Designing a nanobody against a cyclophilin-like protein

The target is a cyclophilin-like domain-containing protein from Pseudomonadota, and the sequence shown may be just one domain of it.

Target: MNDAHQTAYFTANGQTFDIQLENNPTAQAFAELLPLDLTMRDHLNNEKFAALPNALPRQDQTAGYIQTGDIMLYQGGTLVVFYECFTSSYRYTRIGKINNPDQLKQALGRKDVQVKLTIE

Starting nanobody: QVQLVESGGGSAQPGGSLRLSCAVSGSTSGFVRMGWFRQAPGKQRELVARIDVLYGETNYADSVKGRFTISRDNGWNTVYLQSNSLKPEDSAVYYCNVERYDSDTESTEDYWGQGTQVTVSS

A model of the two together, with the target as the first chain:
């Protein structure tokens, strides 16, 4: 059984951020999909989202308080990356979080964004 | 520029069905919600159905619940309204609507199609 947190990487507009993956089956399955190139769409200037190529295992929980850099799975197939802080009643499964998200909003921009997700 | 073009309107008998389509030309970037409104002569435009782009949650007017179904394609280039068990009071011009978020103004803007007529005979 793998107990260690894995690190993945999120690259947008030439800036790379470290992802600390959760220690759960969903994050493990996510890591097995990498590398990915995604076009992420914007939702209400709070989050970016994209379809994953495969549905992932779910253990959904009400989000509660969202923090910048949170990375979550919505309904098995949607990757969601948050770049604002707010309270949400939606249910997600946590995938990970970006460790140092201070420049994340600037790197993501206001429109659709090309994102590379990698693992080392 | 976003343009919305409705189709699928026409005449129906009471109890009949019509499927409305709305084709989007241009970028779907920033879309938050898409939906259908209608306006009968002498009445104000009213919500019929809408769907959230990310979360897929739907909202229907009470007058159409259980009879109408909103859906869309994966790319949000087309949104549909399946209109079943039609009644004469459903007769109206049906408009496609998109709410698009503009992060510069931190607000949503509405985009509208030109409308398609639905007429249900009495």
């Amino acid at each position: 059984m793998n107990d260690a947190h894995q690190t993945a990487y999120f690259t947008a507009n030439g800036q790379t951020f470290d992802i600390q993956l959760e220690n759960n089956p969903t994050a493990q399955a996510f890591a097995e999909l990498l590398p990915l190139d995604l076009t992420m769409r914007d939702h209400l200037n709070n989050e970016k989202f994209a379809a994953l190529p495969n549905a992932l295992p779910r253990q959904d929980q009400t989000a509660g308080y969202i923090q910048t850099g949170d990375i979550m799975l919505y309904q098995g197939g949607t990757l969601v990356v948050f770049y604002e802080c707010f309270t949400s009643s939606y249910r997600y499964t946590r995938i990970g979080k970006i460790n140092n998200p201070d420049q994340l909003k600037q790197a993501l921009g206001r429109k659709d964004v090309q994102v590379k997700l990698t693992i080392e | 520029q976003v343009q919305l073009v409705e189709s699928g309107g026409g005449s129906a008998q009471p109890g009949g069905s019509l499927r409305l389509s709305c084709a989007v030309s241009g970028s779907t970037s920033g879309f938050v919600r898409m939906g259908w409104f209608r306006q009968a002569p002498g009445k104000q435009r009213e919500l019929v159905a809408r769907i959230d782009v990310l979360y897929g949650e739907t909202n229907y007017a009470d007058s159409v619940k259980g009879r109408f179904t909103i859906s869309r394609d994966n790319g949000w280039n087309t949104v549909y309204l399946q209109s079943n068990s039609l009644k004469p009071e459903d007769s109206a011009v049906y408009y496609c609507n998109v709410e698009r978020y503009d992060s510069d103004t931190e607000s949503t803007e509405d985009y509208w199609g030109q409308g398609t007529q639905v007429t249900v005979s009495s």

The target's site combines strand residues, including R41, H43, E47, F49 and Y74, with loops carrying L44, N45, Y90, Y92 and the charged stretch R110, K111, D112. Numbering runs sequentially along each chain rather than following an antibody scheme, and every mutation is in the nanobody. All structures and rankings here are computed predictions, not measurements.

1. The first variant changes Y to F at position 101 and S to G at position 103, both in CDR3. Y101 rests against the target's L44 and N45, and S103 against its R110. The pair ranks better and becomes the running best. F101 keeps the same partners, while the G103 backbone hydrogen-bonds to N45 and R110. Glycine may let the loop settle more comfortably, though neither mutation is tested alone here.

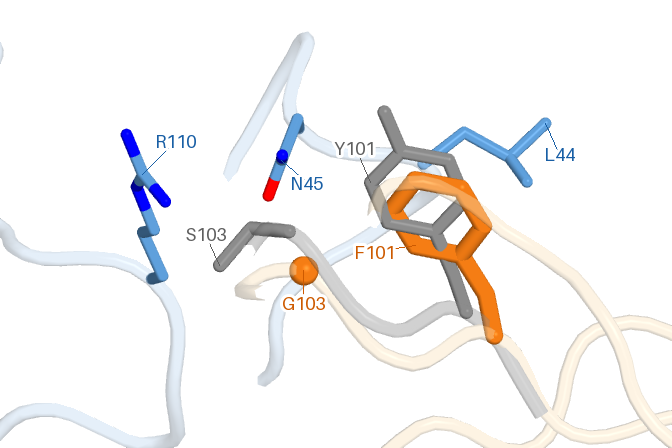
Y to F at 101 and S to G at 103, with old side chains gray, new ones orange, and target L44, N45 and R110 blue. These views use one predicted model apiece and draw its polar contacts as dashes; a bond that most other predictions lack is treated as absent in the text.

2. In CDR2, E to Q at position 57 alters a residue that touches and hydrogen-bonds to target Y90. The ranking is about the same, so E57 stays. Glutamine keeps the contact without the hydrogen bond, suggesting that neither that bond nor the charge is essential.

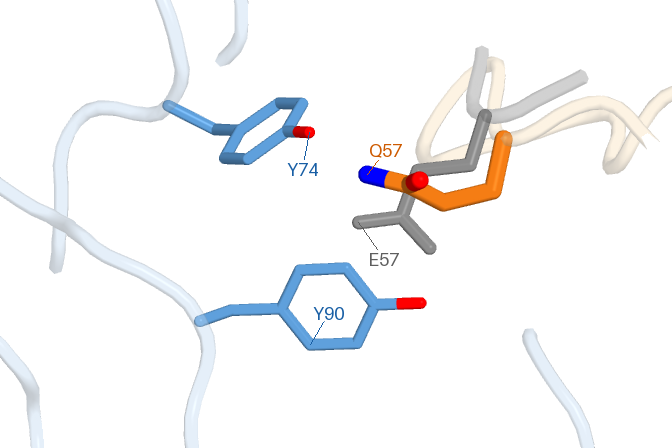
E to Q at 57, beside target Y74 and Y90.

3. L to V at position 54 comes with G to T at position 103. L54 nestles against target H43, E47 and F49, and the G103 backbone bonds to N45 and R110. This variant ranks far worse and cannot be reliably placed on the target. Valine may be too short, or threonine may constrain CDR3, but their effects cannot be separated.

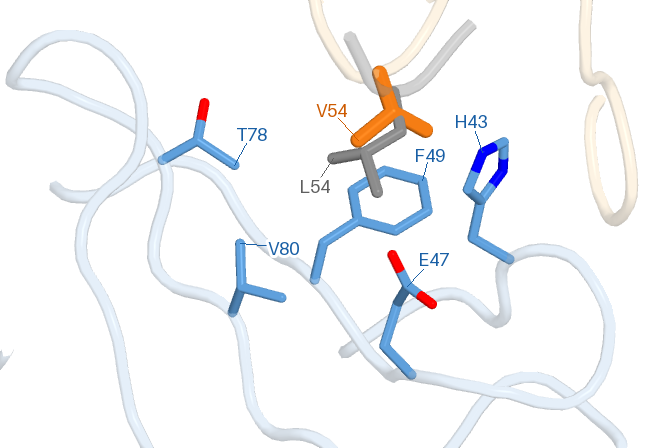
L to V at 54, among target H43, E47 and F49.

4. Y to V at position 55 replaces a CDR2 tyrosine that lies against target Y74, Y90 and Y92, hydrogen-bonds to E47 and Y92, and bonds through its backbone to Y74. It ranks far worse. No dependable binding arrangement emerges, probably because valine has neither a ring to fit among the tyrosines nor a hydroxyl to reach E47.

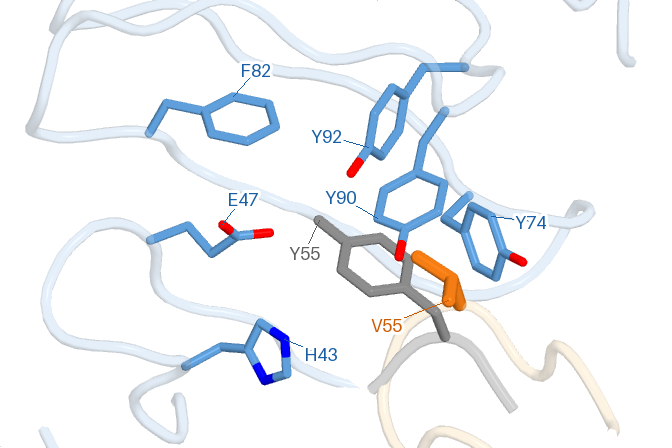
Y to V at 55, among target E47, Y74, Y90 and Y92.

5. G to E at position 103 adds an acidic side chain where the backbone bonds to target N45 and R110. The result ranks worse. Glutamate touches R110 and K111, forms a salt bridge with K111 and keeps the R110 backbone bond, but the N45 bond disappears. Fitting a side chain into this loop may cost more than the charge pair returns.

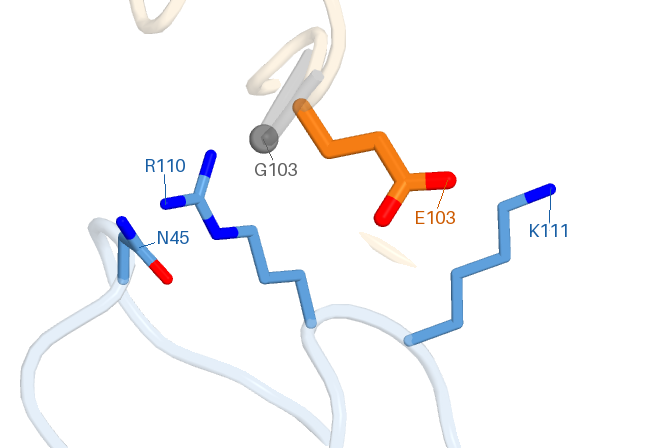
G to E at 103, near target N45, R110 and K111.

6. Next is D to T at position 52, a CDR2 residue that only grazes target H43. The variant ranks far worse. Threonine also just grazes H43. Elsewhere, nanobody Y55 and W76 gain contact with target H43 and F49 respectively, and G103 loses its bond to target N45. These shifts do not explain so large a drop; perhaps aspartate helps shape CDR2.

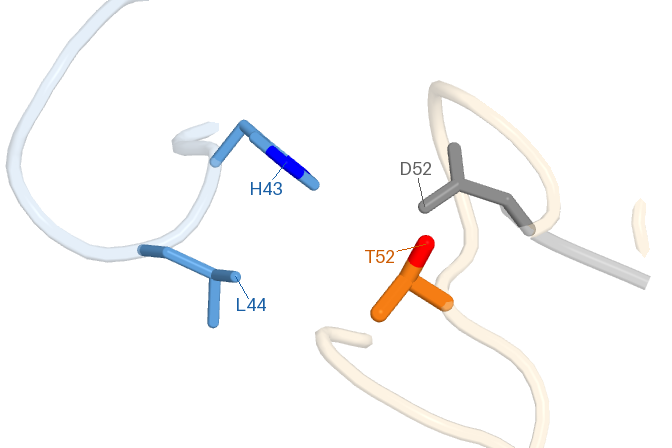
D to T at 52, beside target H43 and L44.

7. S to R at position 29 is paired with Y to W at position 55. S29, in CDR1, hydrogen-bonds to target D112, while Y55 sits among the target's tyrosines and bonds to E47. Together they rank far worse, leaving the nanobody's placement uncertain. Both replacements are bulkier, and either could crowd the interface.

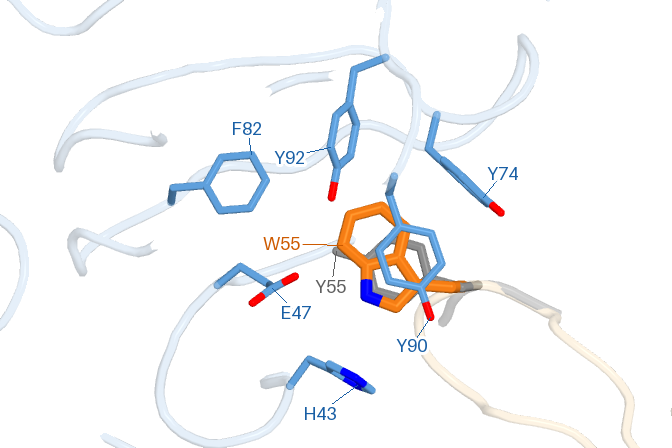
Y to W at 55, in an overlay with target E47, Y74, Y90 and Y92.

8. S to R at position 29 now appears alone, replacing the serine bonded to target D112. It ranks far worse, with no trustworthy model of the complex, so this mutation is damaging even with Y55 intact. Arginine could in principle pair with aspartate, but the space probably suits only a small side chain.

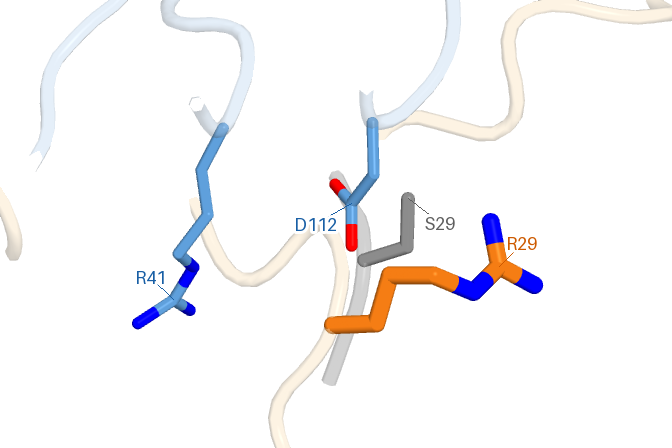
S to R at 29, near target R41 and D112.

9. F to D at position 31 changes a CDR1 residue with no steady target contact. This ranks far worse than the running best. The aspartate touches target D42 and H43 and hydrogen-bonds to H43 and the L44 backbone. Nearby, nanobody G30 gains backbone bonds to target R41 and D112, while V32 loses target L44. Repulsion from the similarly charged D42, or loss of a ring that supports the loop, may outweigh the new bonds.

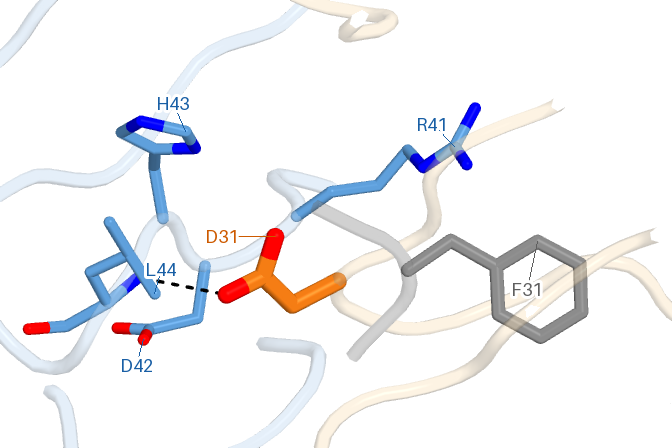
F to D at 31, beside target R41, D42, H43 and L44.

10. E to Y at position 57 puts a ring where glutamate touches and hydrogen-bonds to target Y90. The variant ranks worse. Tyrosine still touches Y90 but makes no hydrogen bond. Since glutamine loses that bond without penalty, the ring's bulk is the likelier problem.

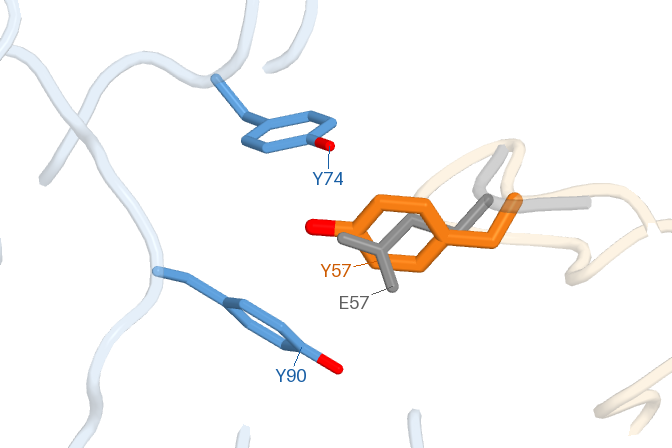
E to Y at 57, beside target Y74 and Y90.

11. S to F at position 29 accompanies D to S at position 104. S29 bonds to target D112, whereas D104 only brushes R110 and K111 in the running best. The combination ranks far worse and yields no reliable placement. Crowding at 29 would fit the arginine result, although the change at 104 may contribute.

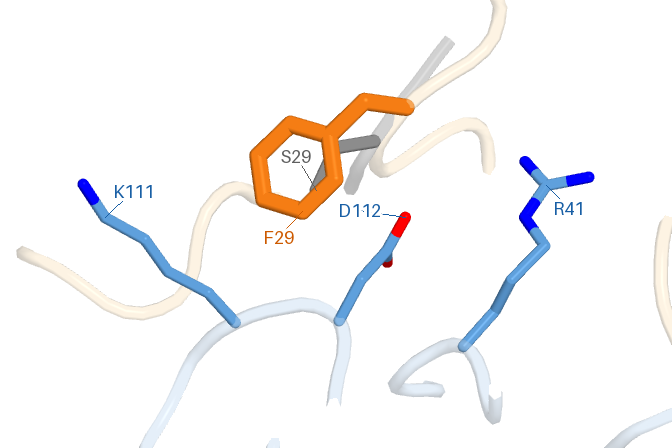
S to F at 29, near target R41, K111 and D112.

12. F to I at position 101 removes the ring lying against target L44 and N45. It ranks worse. Isoleucine reaches only L44 and, despite new contacts elsewhere, nanobody G103 loses its backbone bonds to the target. A flat ring probably covers this target loop better than a branched side chain.

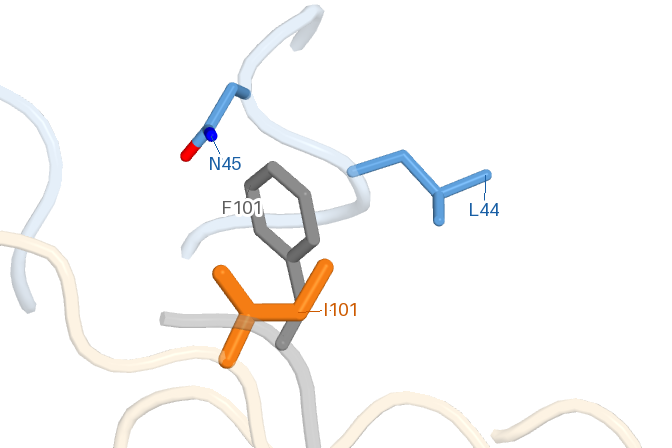
F to I at 101, beside target L44 and N45.

13. D to P at position 104 replaces the aspartate that skims target R110 and K111. The variant ranks about level, and D104 is retained. Proline makes fuller contact with both, while nanobody G103 loses its bond to R110, so gain and loss may cancel.

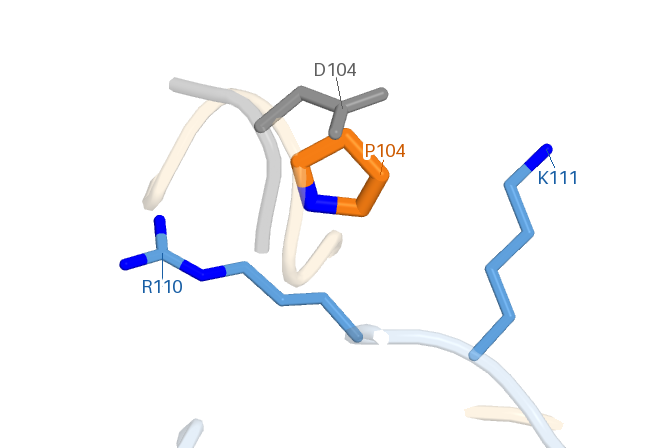
D to P at 104, beside target R110 and K111.

14. V to M at position 53 joins Y to M at position 55. V53 scarcely reaches target R41 and F49, while Y55 engages E47 and the tyrosine cluster. The pair ranks far worse, with no convincing bound arrangement. Losing Y55 is a plausible cause, given the result with valine there, but neither methionine is tested alone.

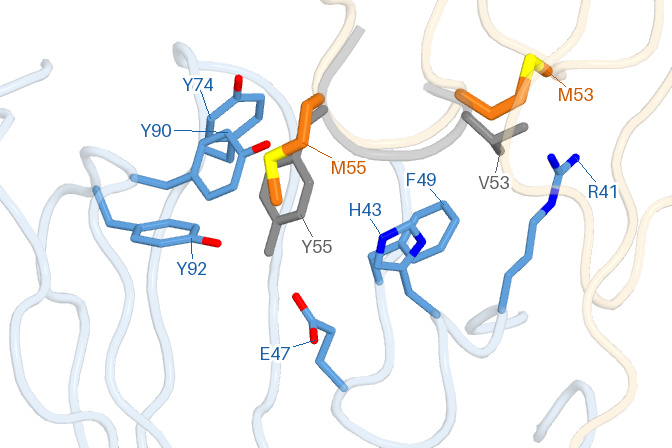
V to M at 53 and Y to M at 55, with target R41, E47, F49, Y74, Y90 and Y92.

15. T to W at position 28 replaces a CDR1 threonine whose side chain and backbone hydrogen-bond to target R41. This variant ranks better and becomes the running best. Tryptophan itself only brushes target D112, but nanobody V32 and V53 now meet target H43 and F49 respectively, and the backbone of framework W76 bonds to R41. The benefit may therefore come indirectly, from a resettling of the interface.

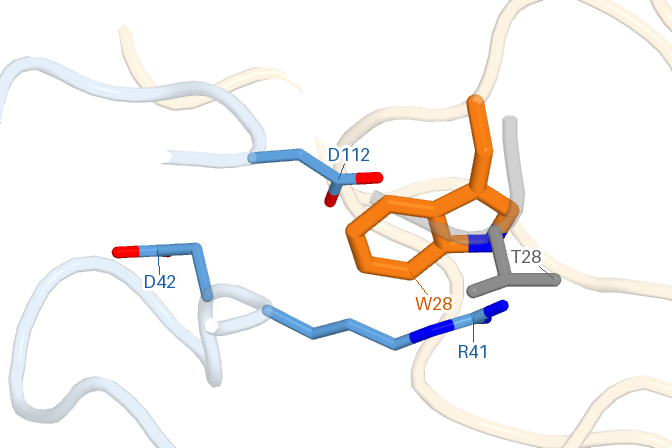
T to W at 28, in an overlay with target R41, D42 and D112.

16. F to Y at position 101 restores the hydroxyl on the ring touching target L44 and N45. It ranks better and is carried forward. Tyrosine has the same partners, so local contacts do not explain the gain. Elsewhere, nanobody W28 meets target K111, W76 leans on R41, and the S29 backbone bonds to D112, while the new V32 and V53 contacts and G103's bond to N45 disappear. The outcome hints that glycine drove the first variant's gain, though the surrounding sequence now differs.

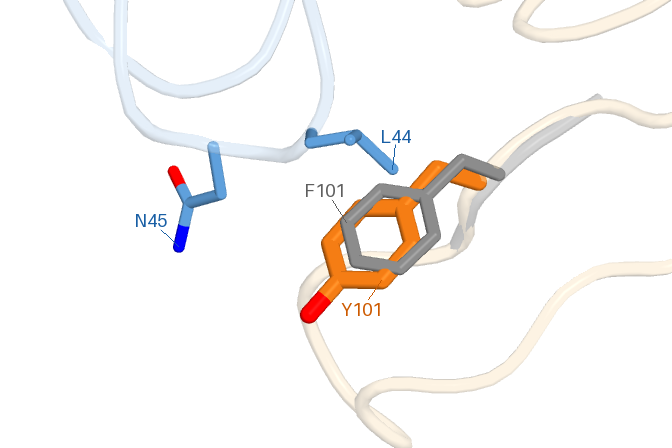
F to Y at 101, beside target L44 and N45.

The overall best design is: QVQLVESGGGSAQPGGSLRLSCAVSGSWSGFVRMGWFRQAPGKQRELVARIDVLYGETNYADSVKGRFTISRDNGWNTVYLQSNSLKPEDSAVYYCNVERYDGDTESTEDYWGQGTQVTVSS

It ranks far better than the start and has a confidently predicted interface, yet differs only by T to W at position 28 and S to G at position 103.

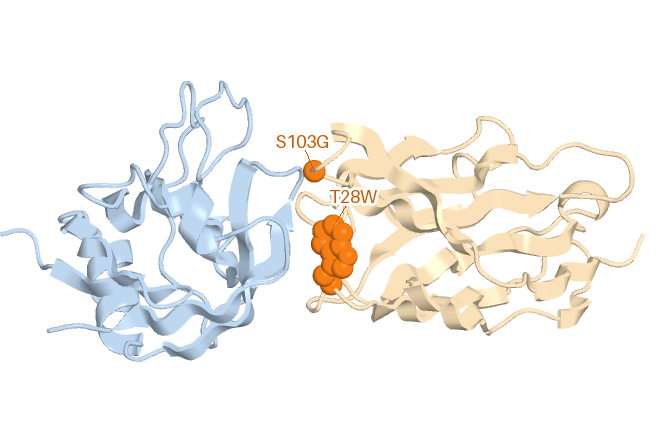
The final complex, with the target pale blue, the nanobody pale orange, and side chains that differ from the start as orange spheres.

The predictions favor a binder with tyrosine at 55, fitted among target Y74, Y90 and Y92 and bonded to E47, a small serine at 29 facing target D112, and an aromatic ring at 101, preferably tyrosine, over target L44 and N45. In the final model, nanobody L54 and W76 add hydrophobic contact around target F49, and D104 forms a salt bridge with target R110. Tryptophan is favored at 28, glycine appears to suit 103 even without lasting hydrogen bonds, and either glutamate or glutamine serves at 57.

The predictions argue against bulk at 29, tyrosine at 57, isoleucine at 101, an acid at 31 beside target D42, and replacing Y55. They also favor keeping nanobody D52, which shows that a residue can matter while hardly touching the target.